The target is GX190_00110, a nucleoid-associated protein from the Terrabacteria group. Its site is largely helical, mixing hydrophobic side chains with glutamines and charged residues. The binder is an 84-residue, three-helix miniprotein.

Target sequence: MNMQNILKQAQKIQKEMMEEKKKIDETIFSEKTSLVSVEMKGNKELVSVKILADDLTNDDIEMLEDMIMVAINNVIRKIDEETEKKLGKFTQGMPGLF

Starting binder: SDYDNMSDEELIEEMIEVIEEYEELVEEEEEEEEEAEVPDIGEKMMIATLQRLIDLLRALLEAEKSGGAGADVEAFEEYLEEAQ

Predicted structure:
Amino acid sequence: MNMQNILKQAQKIQKEMMEEKKKIDETIFSEKTSLVSVEMKGNKELVSVKILADDLTNDDIEMLEDMIMVAINNVIRKIDEETEKKLGKFTQGMPGLF
Amino acid sequence: SDYDNMSDEELIEEMIEVIEEYEELVEEEEEEEEEAEVPDIGEKMMIATLQRLIDLLRALLEAEKSGGAGADVEAFEEYLEEAQ
Repeated sequence: MNMQNILKQAQKIQKEMMEEKKKIDETIFSEKTSLVSVEMKGNKELVSVKILADDLTNDDIEMLEDMIMVAINNVIRKIDEETEKKLGKFTQGMPGLF
Repeated sequence: SDYDNMSDEELIEEMIEVIEEYEELVEEEEEEEEEAEVPDIGEKMMIATLQRLIDLLRALLEAEKSGGAGADVEAFEEYLEEAQ
């Protein structure tokens, strides 16, 4: 592999990584349970939180708050997993350099 | 800069400059998110990748100037293949 090919591949890696990150940032990730629906963009911008139940009582409020927190955290984990899946190749096999 | 007329050293330096400029943009975006305290691992992975590309290119530049530590080039080629 000559020097110019090496440099072209490095530039390609930079461009592909930038494009994949942008796609992730624009993707809507979601978590839905029987009571709660959460949508979040890959850049972690929360788009929607919806309560799906019709017959809530005062006794349900604390449980609902917990379910919303879990749903949000699960969406964040989905985003991080997809990010690792799509961008992980760019960080794999990076030995210490010198 | 016209790549057809550049030496290998000049090409490496130009690539480092381009990557550094992009890394600064990503770092500025990460700083804006600091108040939200919501970590973005994608930006951190991008910064880490860009820093490693710069480090590899600097090692390649040093090898080119000194007449050739081939181990640095071989490691860089291996990374490029795995990152495809």

All structures and outcomes here come from prediction, with no affinity measured. Every edit is to the binder, and each trial is built on and compared with the best design so far.

## Trial 1

Changing methionine 15 to serine, glutamate 43 to isoleucine and leucine 53 to tyrosine is predicted to impair binding. Originally, binder Met15 rests against target Leu7 and Gln11, while the other two only graze the target. Serine may be too small or tyrosine too bulky, but no reliable complex emerges to check either idea.

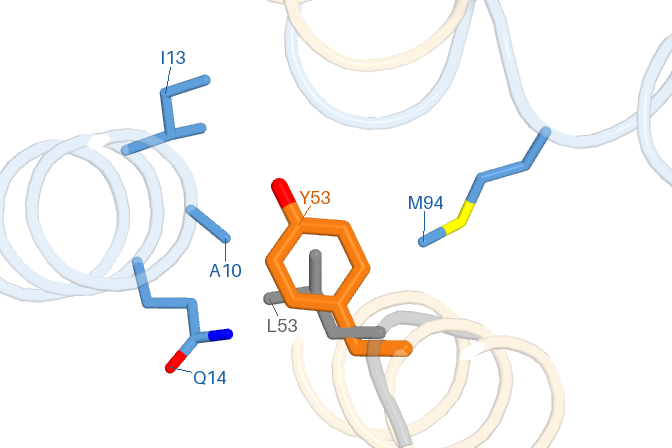
Leucine 53 to tyrosine (old side chain gray, new orange) near target Ala10, Ile13, Gln14 and Met94 (blue). Only one of the repeated predictions is pictured each time, with dashes for its possible hydrogen bonds; the text follows the consensus of the predictions, so the two can differ.

## Trial 2

With isoleucine 41 to methionine, glutamate 64 to aspartate and tyrosine 79 to glutamine, predicted affinity decreases. Binder Ile41 normally meets target Asp80 and Thr83, and binder Tyr79 hydrogen-bonds to the target's Phe90 backbone. Disturbing either could matter, though the variant's placement is too uncertain to tell.

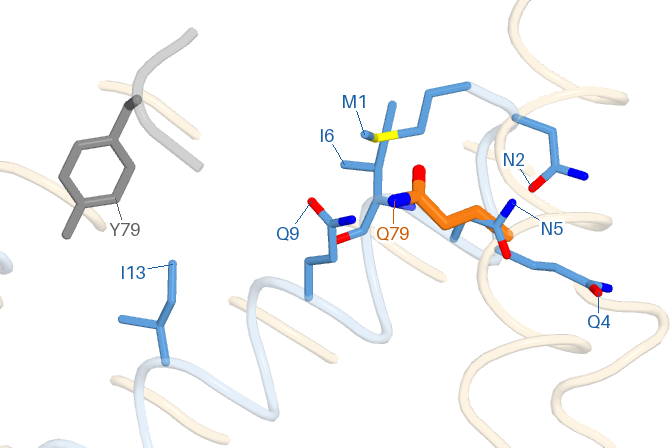
Tyrosine 79 to glutamine, overlaid on the earlier pose, with target Met1, Ile6, Gln9 and Ile13.

## Trial 3

Threonine 49 to valine, valine 73 to leucine and leucine 80 to isoleucine bring a predicted gain, and all are carried forward. Valine replaces a hydroxyl with a methyl, plausibly suiting target Met17 and Phe90, and adds contact with Thr91 and Met94. Binder Leu73 makes no lasting contact, and binder Ile80 keeps target Gln9 and Ala10 but loses Ile6 and Ile13. No edit can be credited alone.

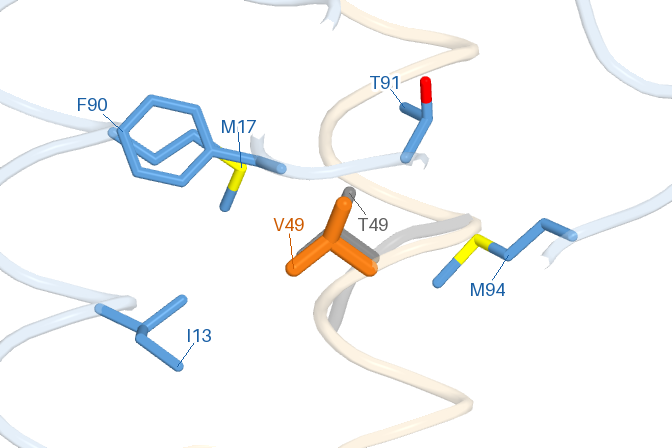
Threonine 49 to valine among target Ile13, Met17, Phe90, Thr91 and Met94.

## Trial 4

Valine 49 to alanine with glutamate 77 to glutamine leaves predicted affinity essentially unchanged. Alanine loses target Met94 but retains Met17, Phe90 and Thr91, suggesting that a smaller nonpolar group can serve here. Binder position 77 remains peripheral.

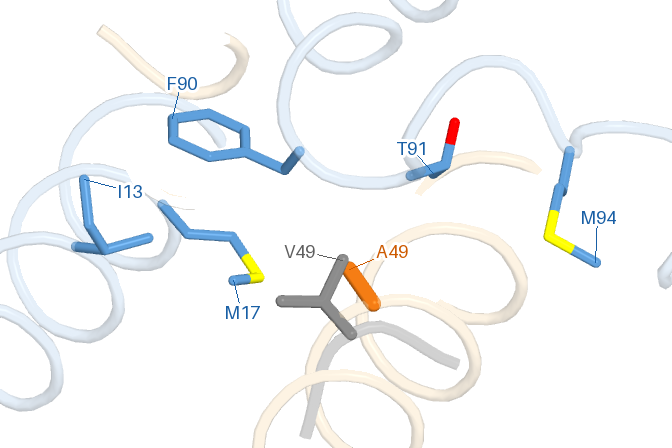
Valine 49 to alanine beside target Met17, Phe90, Thr91 and Met94.

## Trial 5

Methionine 15 to phenylalanine, tyrosine 79 to arginine and isoleucine 80 to phenylalanine are computed to be neutral together. The binder shifts: its Phe15 additionally reaches target Ala10 and Gln14, its Phe80 picks up Met1, Ile6 and Met94, and its Arg79 bonds to the backbone of target Gly96 instead of Phe90. Losses along the second helix may offset these additions.

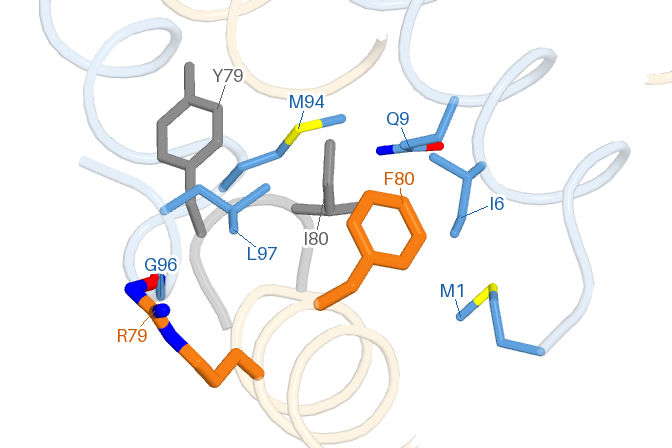
Isoleucine 80 to phenylalanine and tyrosine 79 to arginine, with the old binder overlaid on the new pose, near target Met1, Ile6, Met94 and Gly96.

## Trial 6

Predicted affinity holds steady with tyrosine 22 to arginine and alanine 83 to tyrosine. Arginine keeps target Met18 and hydrogen-bonds to Gln14, while the new tyrosine extends beyond target Ile13 to Lys12, Glu16 and Phe90. However, hydrogen bonds from binder Tyr79 and Gln84 disappear, perhaps cancelling any benefit.

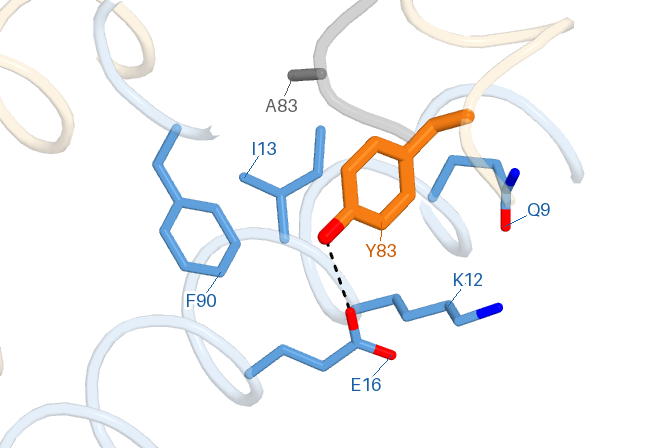
Alanine 83 to tyrosine, with the old binder overlaid on the new pose, near target Lys12, Ile13, Glu16 and Phe90.

## Trial 7

Methionine 45 to phenylalanine, leucine 60 to phenylalanine and glutamine 84 to leucine are computed to be unfavorable. Rigid rings may fit poorly where binder Met45 nestles among target Glu84, Leu87, Thr91 and Phe98 and binder Leu60 meets target Ile6. Leucine also cannot reproduce glutamine's hydrogen bond to target Lys12. Without a dependable model, these remain guesses.

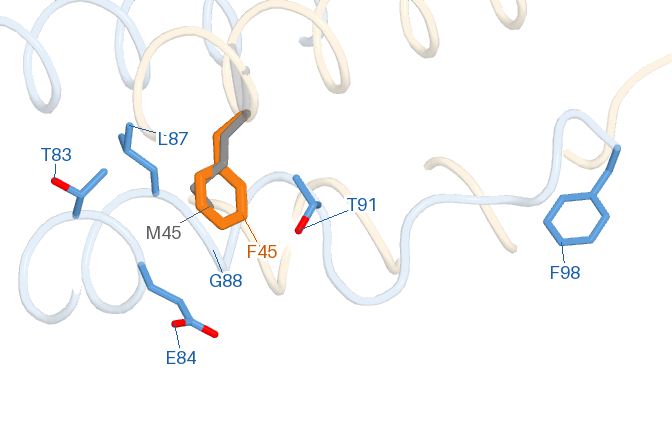
Methionine 45 to phenylalanine near target Glu84, Leu87, Thr91 and Phe98.

## Trial 8

Isoleucine 12 to leucine, aspartate 40 to glutamate and tyrosine 79 to valine cause a large predicted loss. Valine lacks the hydroxyl that bonds to the target's Phe90 backbone. The other edits could disturb packing against target Met3 and Leu7 or the salt bridge to Lys21, but the variant cannot be placed with confidence.

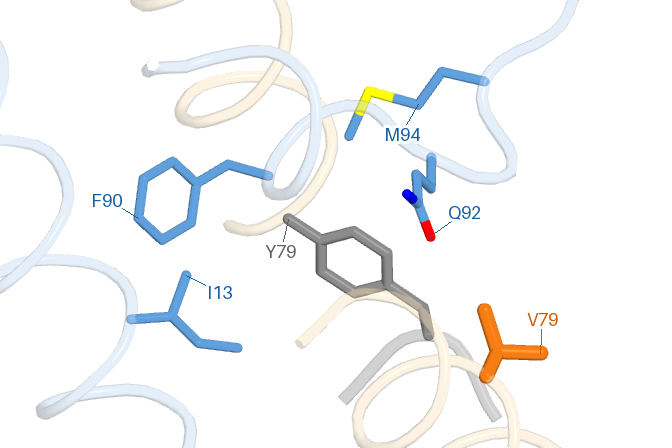
Tyrosine 79 to valine, overlaid on the earlier pose, near target Ile13, Phe90, Gln92 and Met94.

## Trial 9

Valine 38 to alanine with glutamate 81 to leucine makes little predicted difference. Shortening the loop residue removes its contact with target Lys44, though binder Asp40 now forms a salt bridge there. The leucine settles against target Met1, which glutamate only brushed.

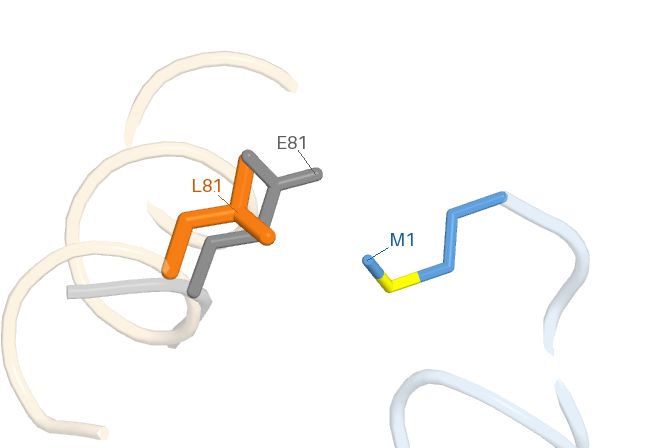
Glutamate 81 to leucine beside target Met1.

## Trial 10

A variant with methionine 15 to glutamine and leucine 60 to glutamine matches the best design so far in silico. Binder Gln15 preserves methionine's contacts and hydrogen-bonds to target Gln11 and Gln14; binder Gln60 adds target Met3 to Ile6. Such bonds may merely replace bonds to water.

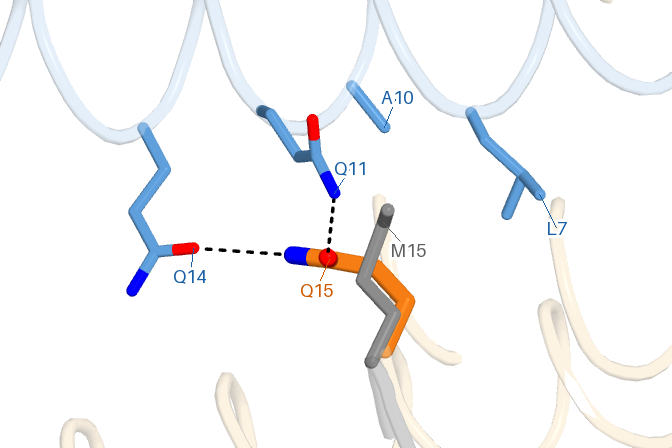
Methionine 15 to glutamine near target Leu7, Ala10, Gln11 and Gln14.

## Trial 11

Leucine 50 to threonine and alanine 83 to threonine are predicted to improve binding greatly, and both are carried forward. Position 50 trades contact with target Met17 for a hydrogen bond to Gln14, a natural partner for a hydroxyl. Binder Thr83, larger than alanine, touches target Phe90 as well as Ile13.

The first helix also changes its contacts: binder Val18 engages target Leu7 and Gln11, while binder Asp8 and Ile12 lose their hold. The benefit could come from either edit or from this wider adjustment.

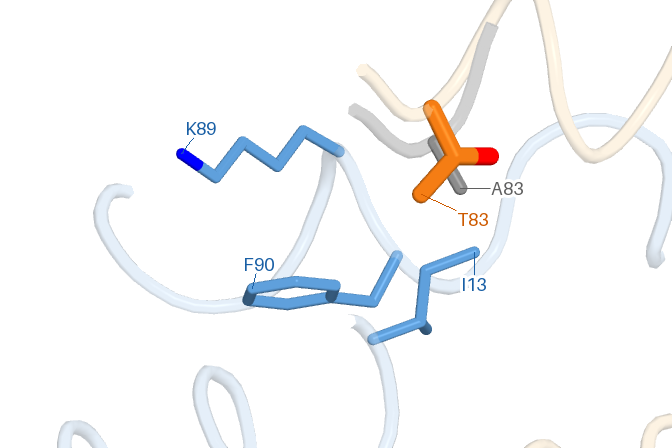
Alanine 83 to threonine beside target Ile13, Lys89 and Phe90.

## Trial 12

Predicted affinity scarcely moves with glutamate 14 to valine and methionine 46 to isoleucine. The shorter valine nearly loses target Leu7. Isoleucine retains target Met17, Met18 and Lys21, so this patch appears to accept a branched hydrophobic side chain.

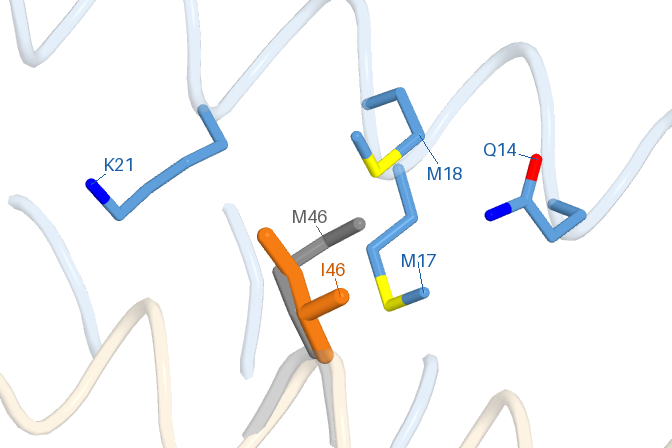
Methionine 46 to isoleucine near target Gln14, Met17, Met18 and Lys21.

## Trial 13

Methionine 15 to glutamine with glutamate 81 to alanine sharply underperforms in silico. Glutamine again bonds to target Gln11 and Gln14, but binder Tyr3 loses its backbone bond to target Gln4, and binder Leu11 leaves target Met3 and Gln4. Position 81 has no persistent contact before or after. The glutamine was tolerated in trial 10, so context may matter; contacts alone do not explain so large a drop.

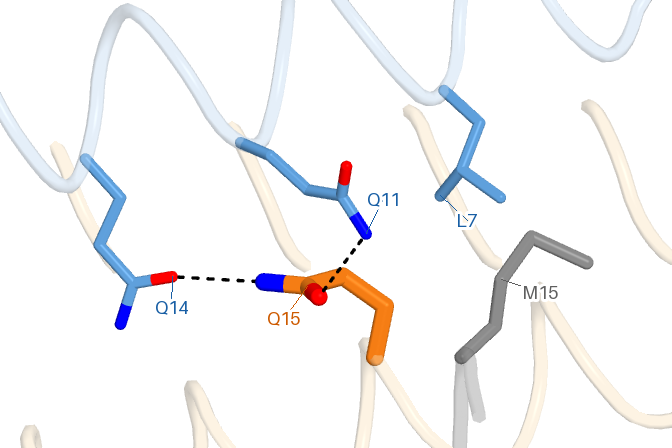
Methionine 15 to glutamine, with the old binder overlaid on the new pose, near target Leu7, Gln11 and Gln14.

## Trial 14

Tyrosine 22 to phenylalanine, glutamate 43 to arginine and lysine 44 to leucine yield no clear predicted change. The ring keeps target Gln14 and adds Gln11, arginine stays marginal to Lys21, and leucine finds a hydrophobic partner in Phe98. Binder Thr50 loses its hydrogen bond, suggesting that this bond is dispensable or compensated here.

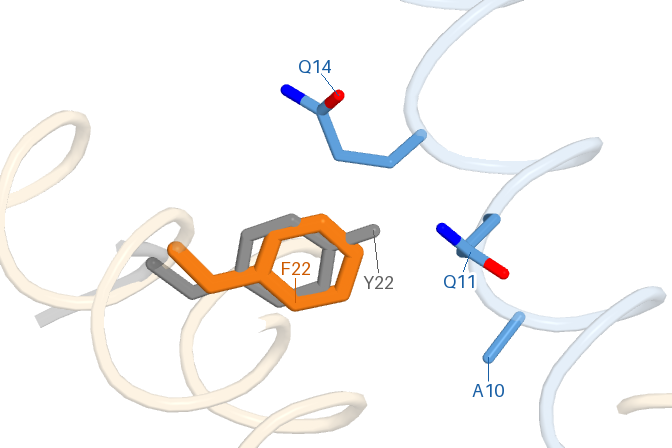
Tyrosine 22 to phenylalanine beside target Ala10, Gln11 and Gln14.

## Trial 15

Glutamate 32 to lysine and glutamate 82 to alanine are computed to have little effect. Neither glutamate consistently touches the target, which may explain the tolerance. The lysine also stays clear, while alanine meets target Gln92.

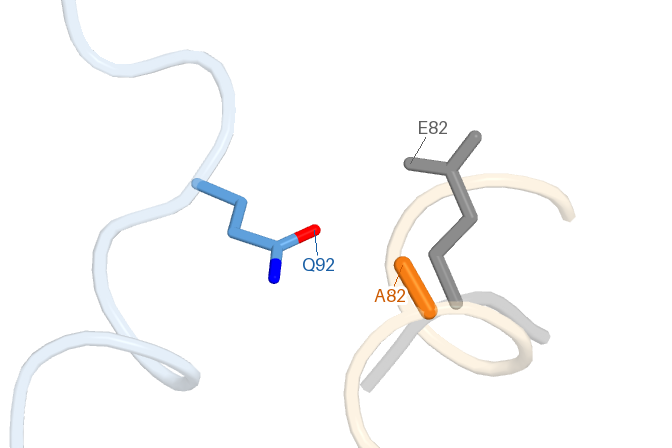
Glutamate 82 to alanine beside target Gln92.

## Trial 16

Predicted affinity decreases with valine 49 to alanine, leucine 56 to glutamate and glutamate 77 to leucine. Alanine loses target Thr91, positions 56 and 77 lose touch with target Ile6, and the binder's Tyr79 backbone-directed hydrogen bond breaks. Since alanine was tolerated in trial 4, the other edits are plausible causes, particularly a charge replacing leucine near a hydrophobic residue.

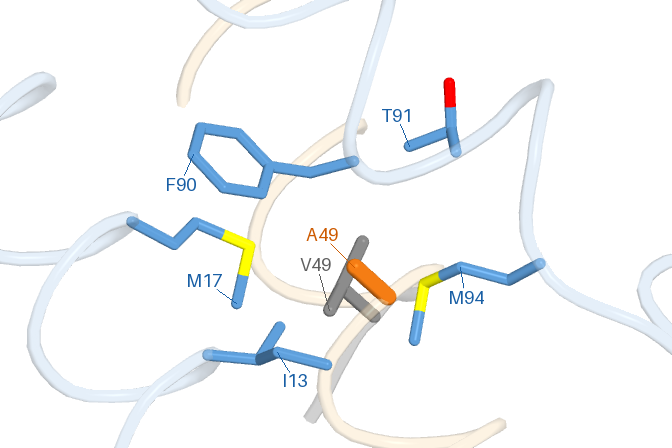
Valine 49 to alanine among target Ile13, Met17, Phe90 and Thr91.

## Trial 17

Leucine 11 to isoleucine with methionine 46 to isoleucine performs comparably in silico. Binder Ile11 keeps target Met3 but loses Gln4, and binder Ile46 again preserves methionine's contacts. Similar size and hydrophobicity probably account for the tolerance.

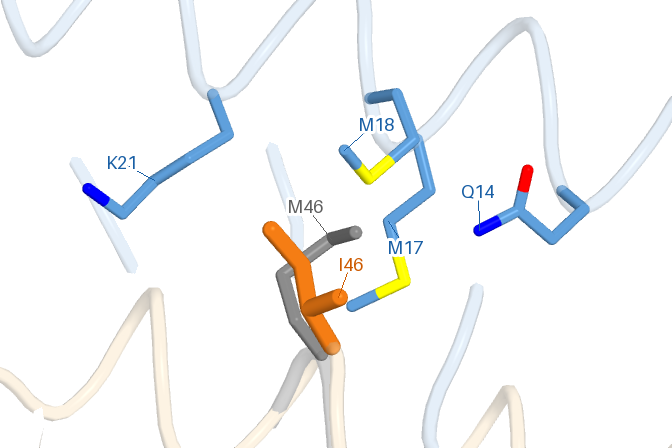
Methionine 46 to isoleucine beside target Met17, Met18 and Lys21.

## What the predictions favor

The best design overall comes from trial 11 and includes the edits of trial 3. It far outperforms the start in silico, with a confidently modelled interface.

Final binder: SDYDNMSDEELIEEMIEVIEEYEELVEEEEEEEEEAEVPDIGEKMMIAVTQRLIDLLRALLEAEKSGGAGADLEAFEEYIEETQ

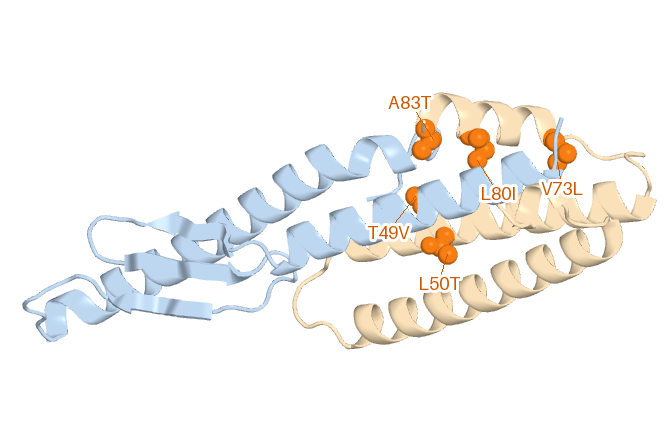
The final complex, with the target pale blue, the binder pale orange and side chains changed from the start as orange spheres.

The predictions favor a hydrophobic second helix: binder Ile41 against target Asp80 and Thr83, Met45 against Leu87 and Thr91, methionine or isoleucine at 46 against Met17 and Met18, and a compact nonpolar residue at 49 against Met17 and Phe90. They favor the threonine pair, with binder position 50 facing target Gln14 and position 83 facing Ile13 and Phe90.

Around this center, binder Met15 and Val18 cover target Leu7, binder Asp40 pairs with target Lys21, and binder Tyr79 donates a hydrogen bond to the target's Phe90 backbone.

Combinations that shorten binder position 79, put rings at 45 and 60, or charge position 56 fare poorly in the predictions, although no single edit is isolated as the cause. Extra bulk and extra hydrogen bonds often bring no predicted gain when existing contacts give way.